Engineer: The target is a Bacillaceae protein containing an intracellular proteinase inhibitor BsuPI domain. The site lies almost entirely on its beta strands, and the binder is a nanobody.

Target sequence: MFKYAMIGTMVLLTLSGCGEENSLMNTNNESSEQVSGSSGIVAGSLEPTLTLSATENDTATFLYRIQNQTEQVQTIHFPSSQTYDYTLFNDEGEALKTYSANKSFVKEEENVELKQAEVLEYTIMIEDLKPGSYTLDMWLATEEQFKQTVNFSIE

Starting nanobody: ELQLVESGGGLVQAGGSLTVSCAASGFSISGFAIGWSRQAPGKERELVAGILTDGSKKYADTVKGRFTISRDNAKNTLYLQMNSLKPEDTAMYYCARAQPFVPGSTSGFDYWGQGTQVTVSG

This is the structural model for those sequences.
């Protein structure tokens, strides 16, 4: 659905071109798993979100935010100069691009402090996309990855 | 090509006001966190103000209450309105796109303009 760039609940896809049966009957009661991208109940101190913010021609732009939901300062520890990664998949599940591929990172640690309600915000552009349907998985390069997934298409 | 061009700097008396602006081309400022930093002679560059993609605004403590950041998406231009200027505000002011935006820091700023000089006398 173009109003959503992200699907919150599953691969989500349930089908179907023809009628959208969300539940399709159940294909799976165990599971479909969980889609992380919905803001369900996050009990932790930091809340991740990933959304498609624009498509233009062959480029998709995404907003990835990590927000401190508590009244205390929270610290994100990066063990190297790599702070995030992503993998883009086509609708056949083939990985098309991985941010860290062919990149070198130095082993210098960094801590980022977030005060109450502060946000670490990334804007990511992925270019040279053919028309089609895609899934983007994105995460921080930290022990707790805060992984988020969004489905989108290029017209 | 990506460009950021600051303008509007100049000499102003202490207590006065000045607006600096930053015209962006090659990308849409509404899609990125973007902000102002400054560097006074002999000092390290410091964050002055930032505006995130959702429009929320952050300010350094030294300018809070006196400076206002804003953007005009139709003109693709970022502004910094500076009121109640002090001699300590004298610096080269730079606009920059943030990737990522890190609160309180310029560590994520990746495309920089050439800067505009603000000098506060008195």
């Amino acid at each position: 659905m173009f109003k959503y760039a992200m699907i919150g609940t599953m691969v989500l896809l349930t089908l179907s071109g023809c009628g959208e049966e969300n539940s399709l009957m159940n294909t799976n009661n165990e599971s479909s798993e969980q889609v992380s991208g919905s803001s369900g109940i996050v009990a932790g101190s930091l809340e991740p979100t990933l959304t498609l913010s624009a498509t233009e021609n062959d480029t998709a732009t995404f907003l990835y935010r990590i927000q401190n939901q508590t009244e205390q300062v929270q610290t994100i520890h990066f063990p190297s100069s790599q702070t995030y990664d992503y993998t883009l998949f086509n609708d056949e599940g083939e990985a098309l691009k991985t941010y860290s591929a062919n990149k070198s990172f130095v082993k210098e640690e960094e801590n980022v402090e977030l005060k109450q309600a502060e946000v670490l915000e990334y804007t990511i552009m992925i270019e040279d996309l053919k028309p089609g349907s895609y899934t983007l998985d994105m995460w921080l390069a930290t022990e707790e990855q805060f992984k988020q997934t969004v489905n989108f298409s290029i017209e | 090509e990506l460009q950021l061009v600051e303008s509007g700097g100049g000499l102003v008396q202490a207590g006065g006001s000045l607006t600096v602006s930053c015209a962006a081309s090659g990308f849409s400022i509404s899609g990125f966190a973007i902000g102002w930093s400054r560097q006074a002679p002999g000092k390290e560059r410091e964050l002055v103000a930032g505006i995130l993609t959702d429009g929320s605004k952050k300010y350094a403590d030294t300018v809070k209450g006196r400076f206002t950041i804003s953007r005009d998406n139709a003109k693709n231009t970022l502004y910094l309105q500076m009121n109640s200027l002090k001699p300590e505000d004298t610096a080269m002011y730079y606009c920059a796109r943030a990737q990522p935006f890190v609160p309180g820091s310029t560590s994520g700023f990746d495309y920089w303009g050439q800067g505009t000089q603000v000098t506060v006398s008195g």

Analyst: All structures and binding effects here are computed, not measured. Numbering runs sequentially along each chain rather than following an antibody scheme.

Engineer: In the binder's CDR2, L52 rests against target E121, and D54 forms a salt bridge with target R65. Does L52->T/D54->S help, hurt or do nothing?

Analyst: It hurts predicted binding badly, leaving no reliable pose. Serine lacks the charge and threonine offers less nonpolar surface, so either change could be responsible.

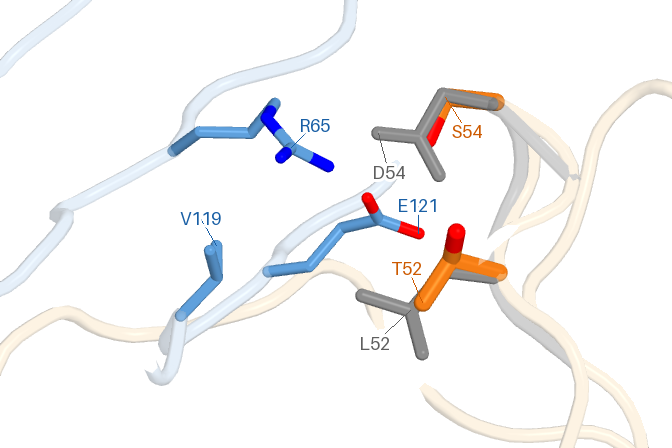
L52->T/D54->S is overlaid on the parent pose near target R65, V119 and E121, with old side chains gray, new ones orange and target residues blue. Only one of the repeated predictions is pictured each time, with dashes for its possible hydrogen bonds; the text follows the consensus of the predictions, so the two can differ.

Engineer: Binder P103, in CDR3, nestles against target L114, E118 and V119. Does P103->A outperform the parent sequence?

Analyst: No, it is predicted to do far worse, and its placement is uncertain. Proline's ring probably both fills this patch and stiffens the loop.

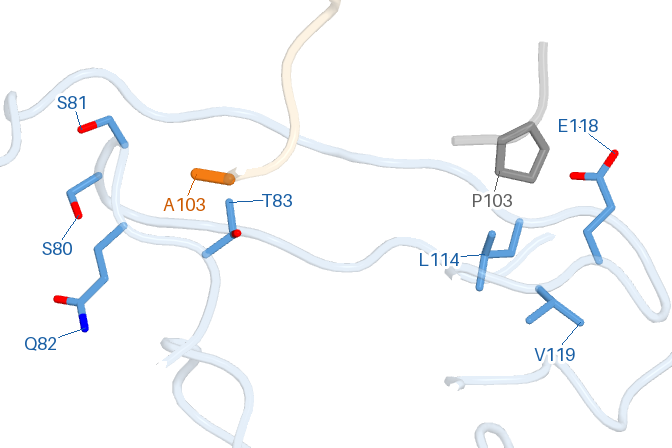
P103->A is overlaid on the parent pose beside target L114, E118 and V119.

Engineer: I only want mutants that improve binding. Binder F101, in CDR3, shares a backbone hydrogen bond with target E121. Does F101->D qualify?

Analyst: It doesn't; modelled binding drops sharply, with no convincing pose. Aspartate may be repelled by the acidic E121.

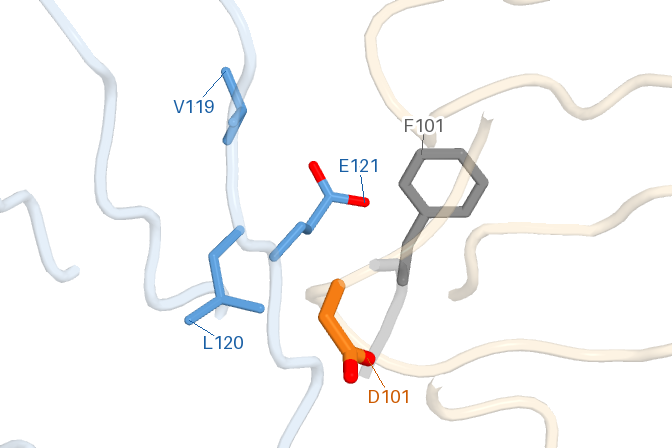
F101->D is overlaid on the parent pose near target V119, L120 and E121.

Engineer: Back at the binder proline touching target L114, E118 and V119, how do you rate P103->L?

Analyst: It hurts greatly in the prediction, and no dependable pose emerges. With both a smaller and a larger nonpolar residue failing, proline's shape or backbone restraint seems to matter.

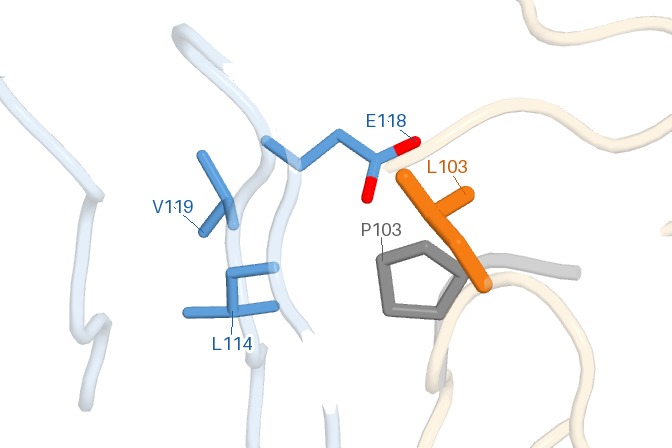
P103->L is overlaid on the parent pose beside target L114, E118 and V119.

Engineer: Binder F32, in CDR1, lies against target T123 and M125, and binder L52 against target E121. Is it fair to say F32->Y/L52->I beats the parent sequence?

Analyst: No, it is expected to bind far worse and can't be placed reliably. The added hydroxyl or isoleucine's branching near the backbone might disturb the fit; this pair can't separate them.

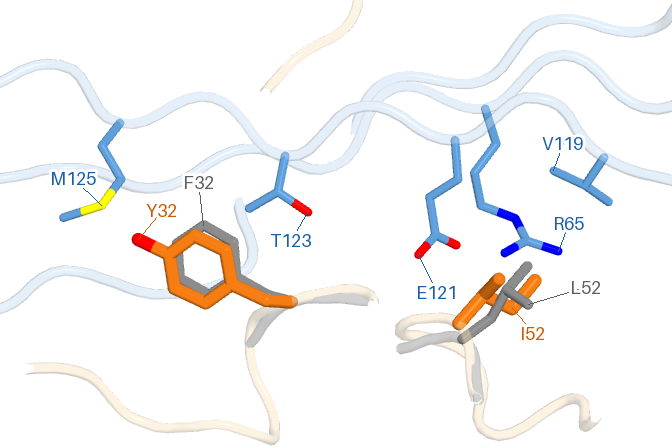
F32->Y/L52->I is overlaid on the parent pose near target E121, T123 and M125.

Engineer: In CDR3, F101 bonds to target E121's backbone and V102 touches target V112. Does F101->N/V102->I make the cut?

Analyst: It doesn't; computed binding falls steeply, without a trustworthy pose. Losing the aromatic ring or crowding V112 could each explain it.

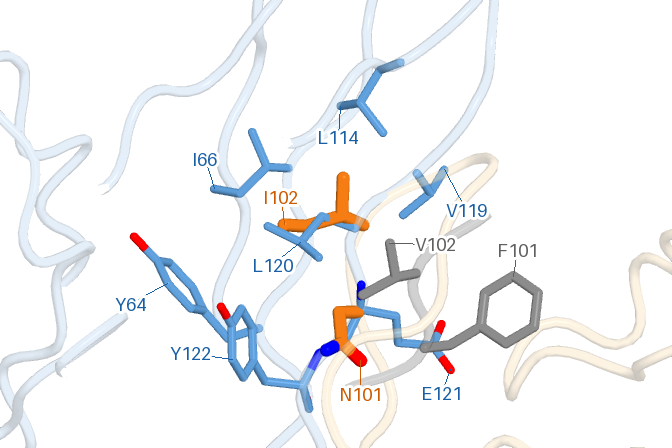
F101->N/V102->I is overlaid on the parent pose near target L114, L120, E121 and Y122.

Engineer: Binder T53, in CDR2, touches target L63 and E121, hydrogen bonding to the latter through both backbone and side chain. Is T53->I helpful, harmful or neutral?

Analyst: Very harmful to predicted binding, and the pose becomes doubtful. Isoleucine keeps the branched shape but adds bulk and lacks the hydroxyl, which likely anchors the loop to E121.

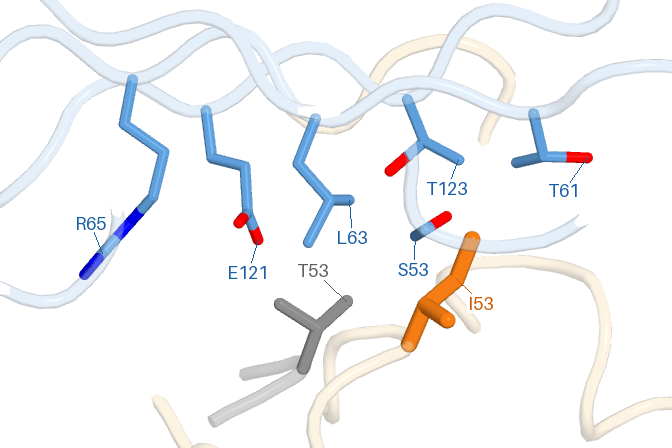
T53->I is shown with target L63, R65 and E121.

Engineer: Binder A33, in CDR1, only grazes target E121 and T123. Does A33->Q do better than the parent sequence?

Analyst: No, it is modelled as far weaker, with no clear placement. There may be too little room for glutamine.

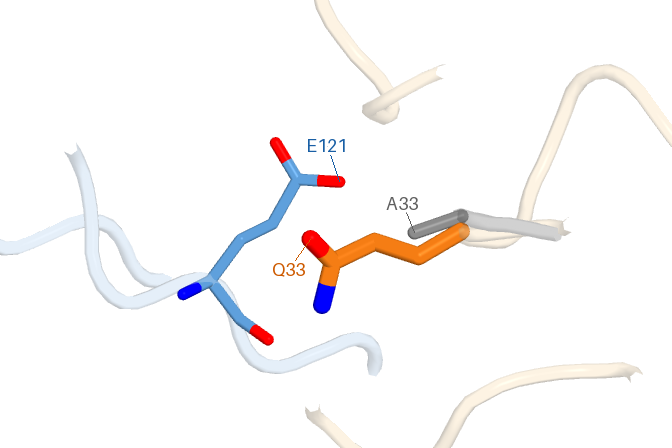
A33->Q is overlaid on the parent pose beside target E121.

Engineer: Binder K58, in CDR2, has no lasting contact with the target. Does K58->H qualify as an improvement?

Analyst: It qualifies; predicted binding rises greatly, and this becomes the parent sequence. H58 merely brushes target E118, but the pose shifts. Binder L52 now reaches target V119 and binder D61 forms a salt bridge with target K115, while binder G31 loses its backbone hydrogen bond to target T123. The benefit seems indirect, since histidine's own contact hardly explains it.

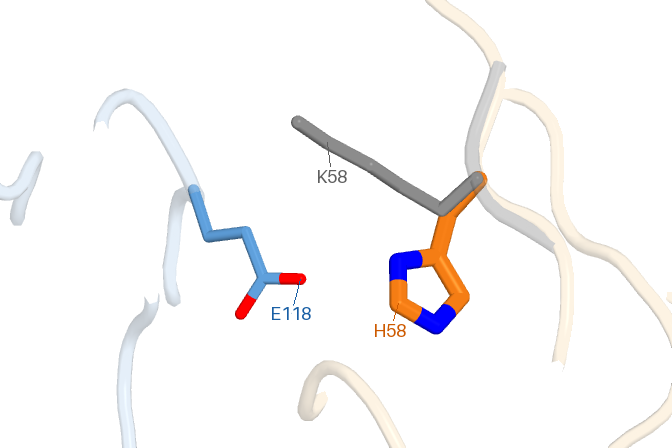
K58->H is shown near target E118, with the old binder overlaid on the new pose.

Engineer: In this parent sequence, binder F32 touches just target T123. How does F32->Y rate alone?

Analyst: Neutral in the prediction, so F32 stays. Tyrosine keeps the same contact, and its hydroxyl apparently adds nothing. That casts suspicion on L52->I in the earlier pair, though the parent sequence differs.

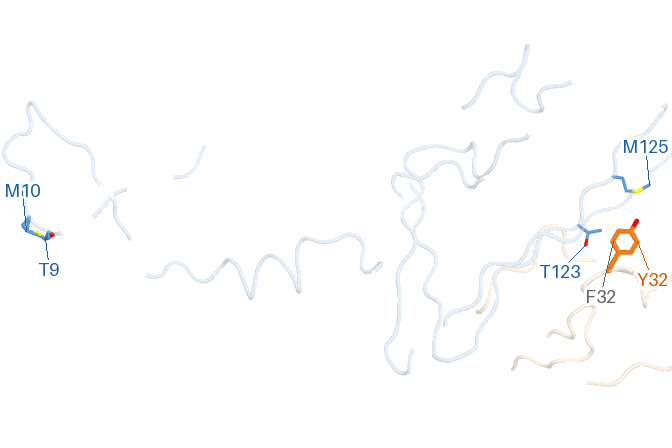
F32->Y is shown with target T123 and M125.

Engineer: Binder Q99, in CDR3, leans on target T123 and hydrogen bonds to its backbone. Does Q99->K outperform the parent sequence?

Analyst: No, its expected binding is far poorer, with no credible pose. Glutamine's neutral amide can both donate and accept hydrogen bonds, and a charged lysine that only donates probably can't replace it.

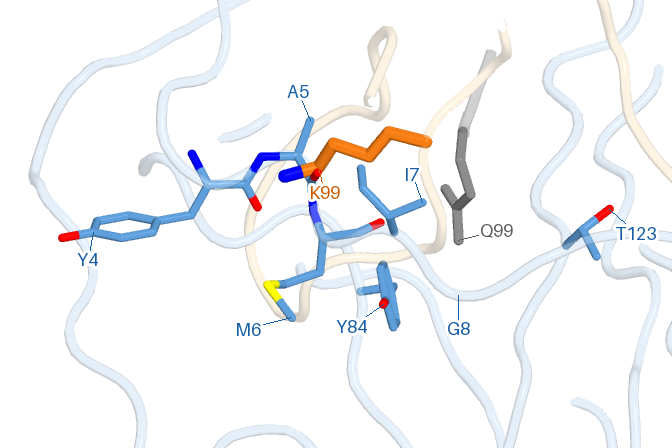
Q99->K is overlaid on the parent pose near target Y84 and T123.

Engineer: Binder G31, in CDR1, now scarcely reaches target T123. Is G31->L worth keeping?

Analyst: It is; modelled binding goes up, and L31 joins H58 in the parent sequence. The pose shifts, leucine settles against target A54, and the backbone hydrogen bond to T123 returns. A nonpolar side chain probably helps by covering surface that glycine leaves bare.

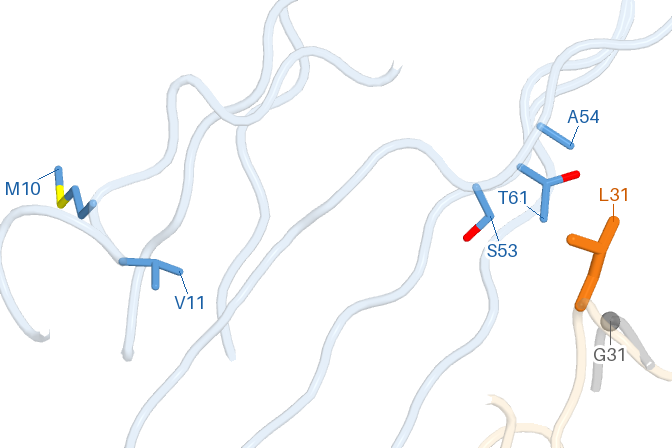
G31->L is shown with target S53, A54 and T61.

Engineer: Binder K57, in CDR2, makes no consistent contact, while P100, in CDR3, sits on target L120 and Y122. Does K57->T/P100->R help, hurt or neither?

Analyst: It helps predicted binding, and both changes enter the parent sequence. R100 keeps those contacts, reaches target T83, forms a salt bridge with target E110 and hydrogen bonds to Y122. Binder Q99 also gains a backbone-to-backbone bond with target T123, while T57 remains unengaged. Arginine's long stem and charged tip plausibly suit nonpolar surface beside an acid, but neither change is assessed alone.

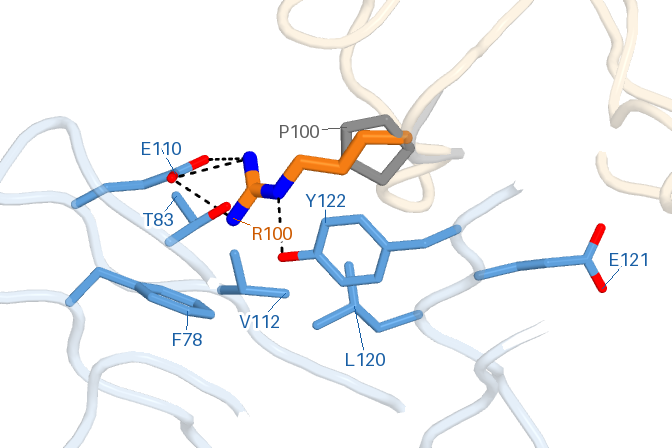
P100->R is shown with target T83, E110, L120 and Y122.

Engineer: Binder F32 now touches target T123 and M125, and binder F101 still bonds to target E121's backbone. Does F32->Y/F101->L beat the parent sequence?

Analyst: No, it is predicted to underperform. Y32 touches T123 but not M125, while L101 keeps the backbone bond. The earlier neutral result for tyrosine points toward the missing ring at 101, though losing M125 may also count.

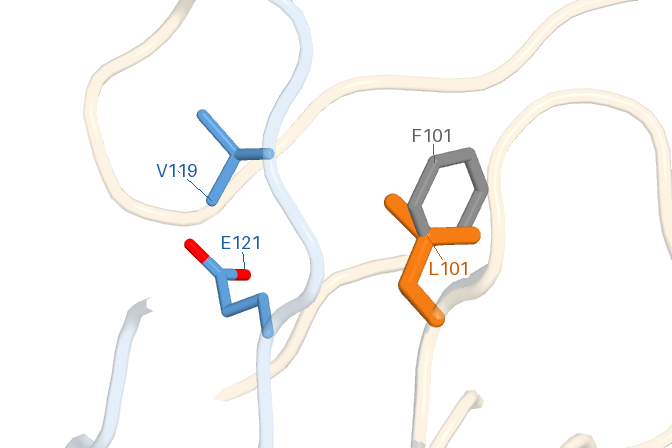
F101->L is shown with target V119 and E121.

Engineer: At that same binder position, paired with target E121's backbone, does F101->R earn a place?

Analyst: It doesn't; computed binding goes down. The backbone bond survives, but binder L52 loses touch with target V119. Phenylalanine may therefore support the neighboring packing.

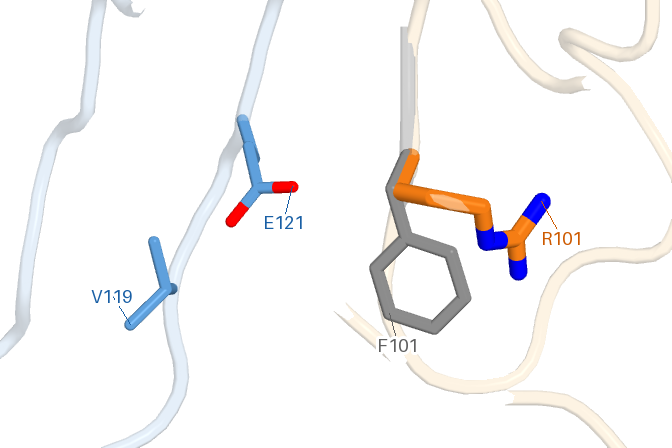
F101->R is shown with target V119 and E121.

Engineer: Which design ranks best overall?

Analyst: The one carrying G31->L/K57->T/K58->H/P100->R. It is predicted to bind far better than the start, with a confidently modelled interface.

Its sequence: ELQLVESGGGLVQAGGSLTVSCAASGFSISLFAIGWSRQAPGKERELVAGILTDGSTHYADTVKGRFTISRDNAKNTLYLQMNSLKPEDTAMYYCARAQRFVPGSTSGFDYWGQGTQVTVSG

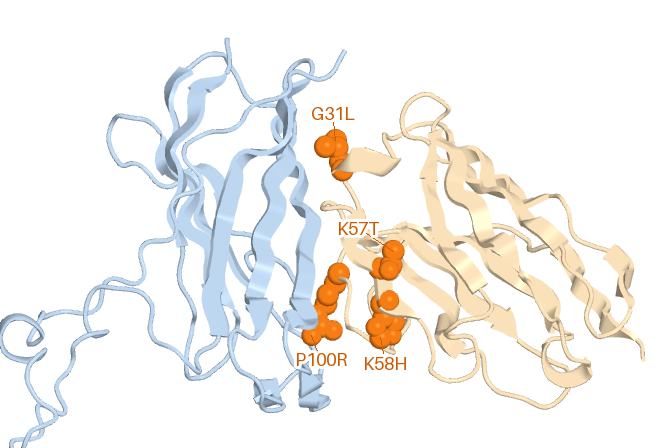
The final complex shows the target in pale blue and the binder in pale orange, with G31->L/K57->T/K58->H/P100->R as orange spheres.

Engineer: What does this target want from a binder?

Analyst: The predictions favor hydrogen bonds along the target strand bearing E121 and T123, made by the binder backbone at 31, 53, 99 and 101, the hydroxyl of T53 and the amide of Q99.

Around that strand, they favor fitted nonpolar side chains: binder L31 on target S53, A54 and T61; an aromatic ring at 32 on target T123 and M125; L52 on target V119 and E121; V102 on target V112; and P103 on target L114, E118 and V119. Opposite charges pair binder D54 with target R65 and binder R100 with target E110, although neither pairing's contribution is isolated. Binder H58 and the ring of F101 are also favored, probably for indirect reasons.

On the binder, the predictions argue against replacing P103, giving up the hydroxyl at 53, enlarging A33 to glutamine, putting lysine at 99, or placing either charge at 101.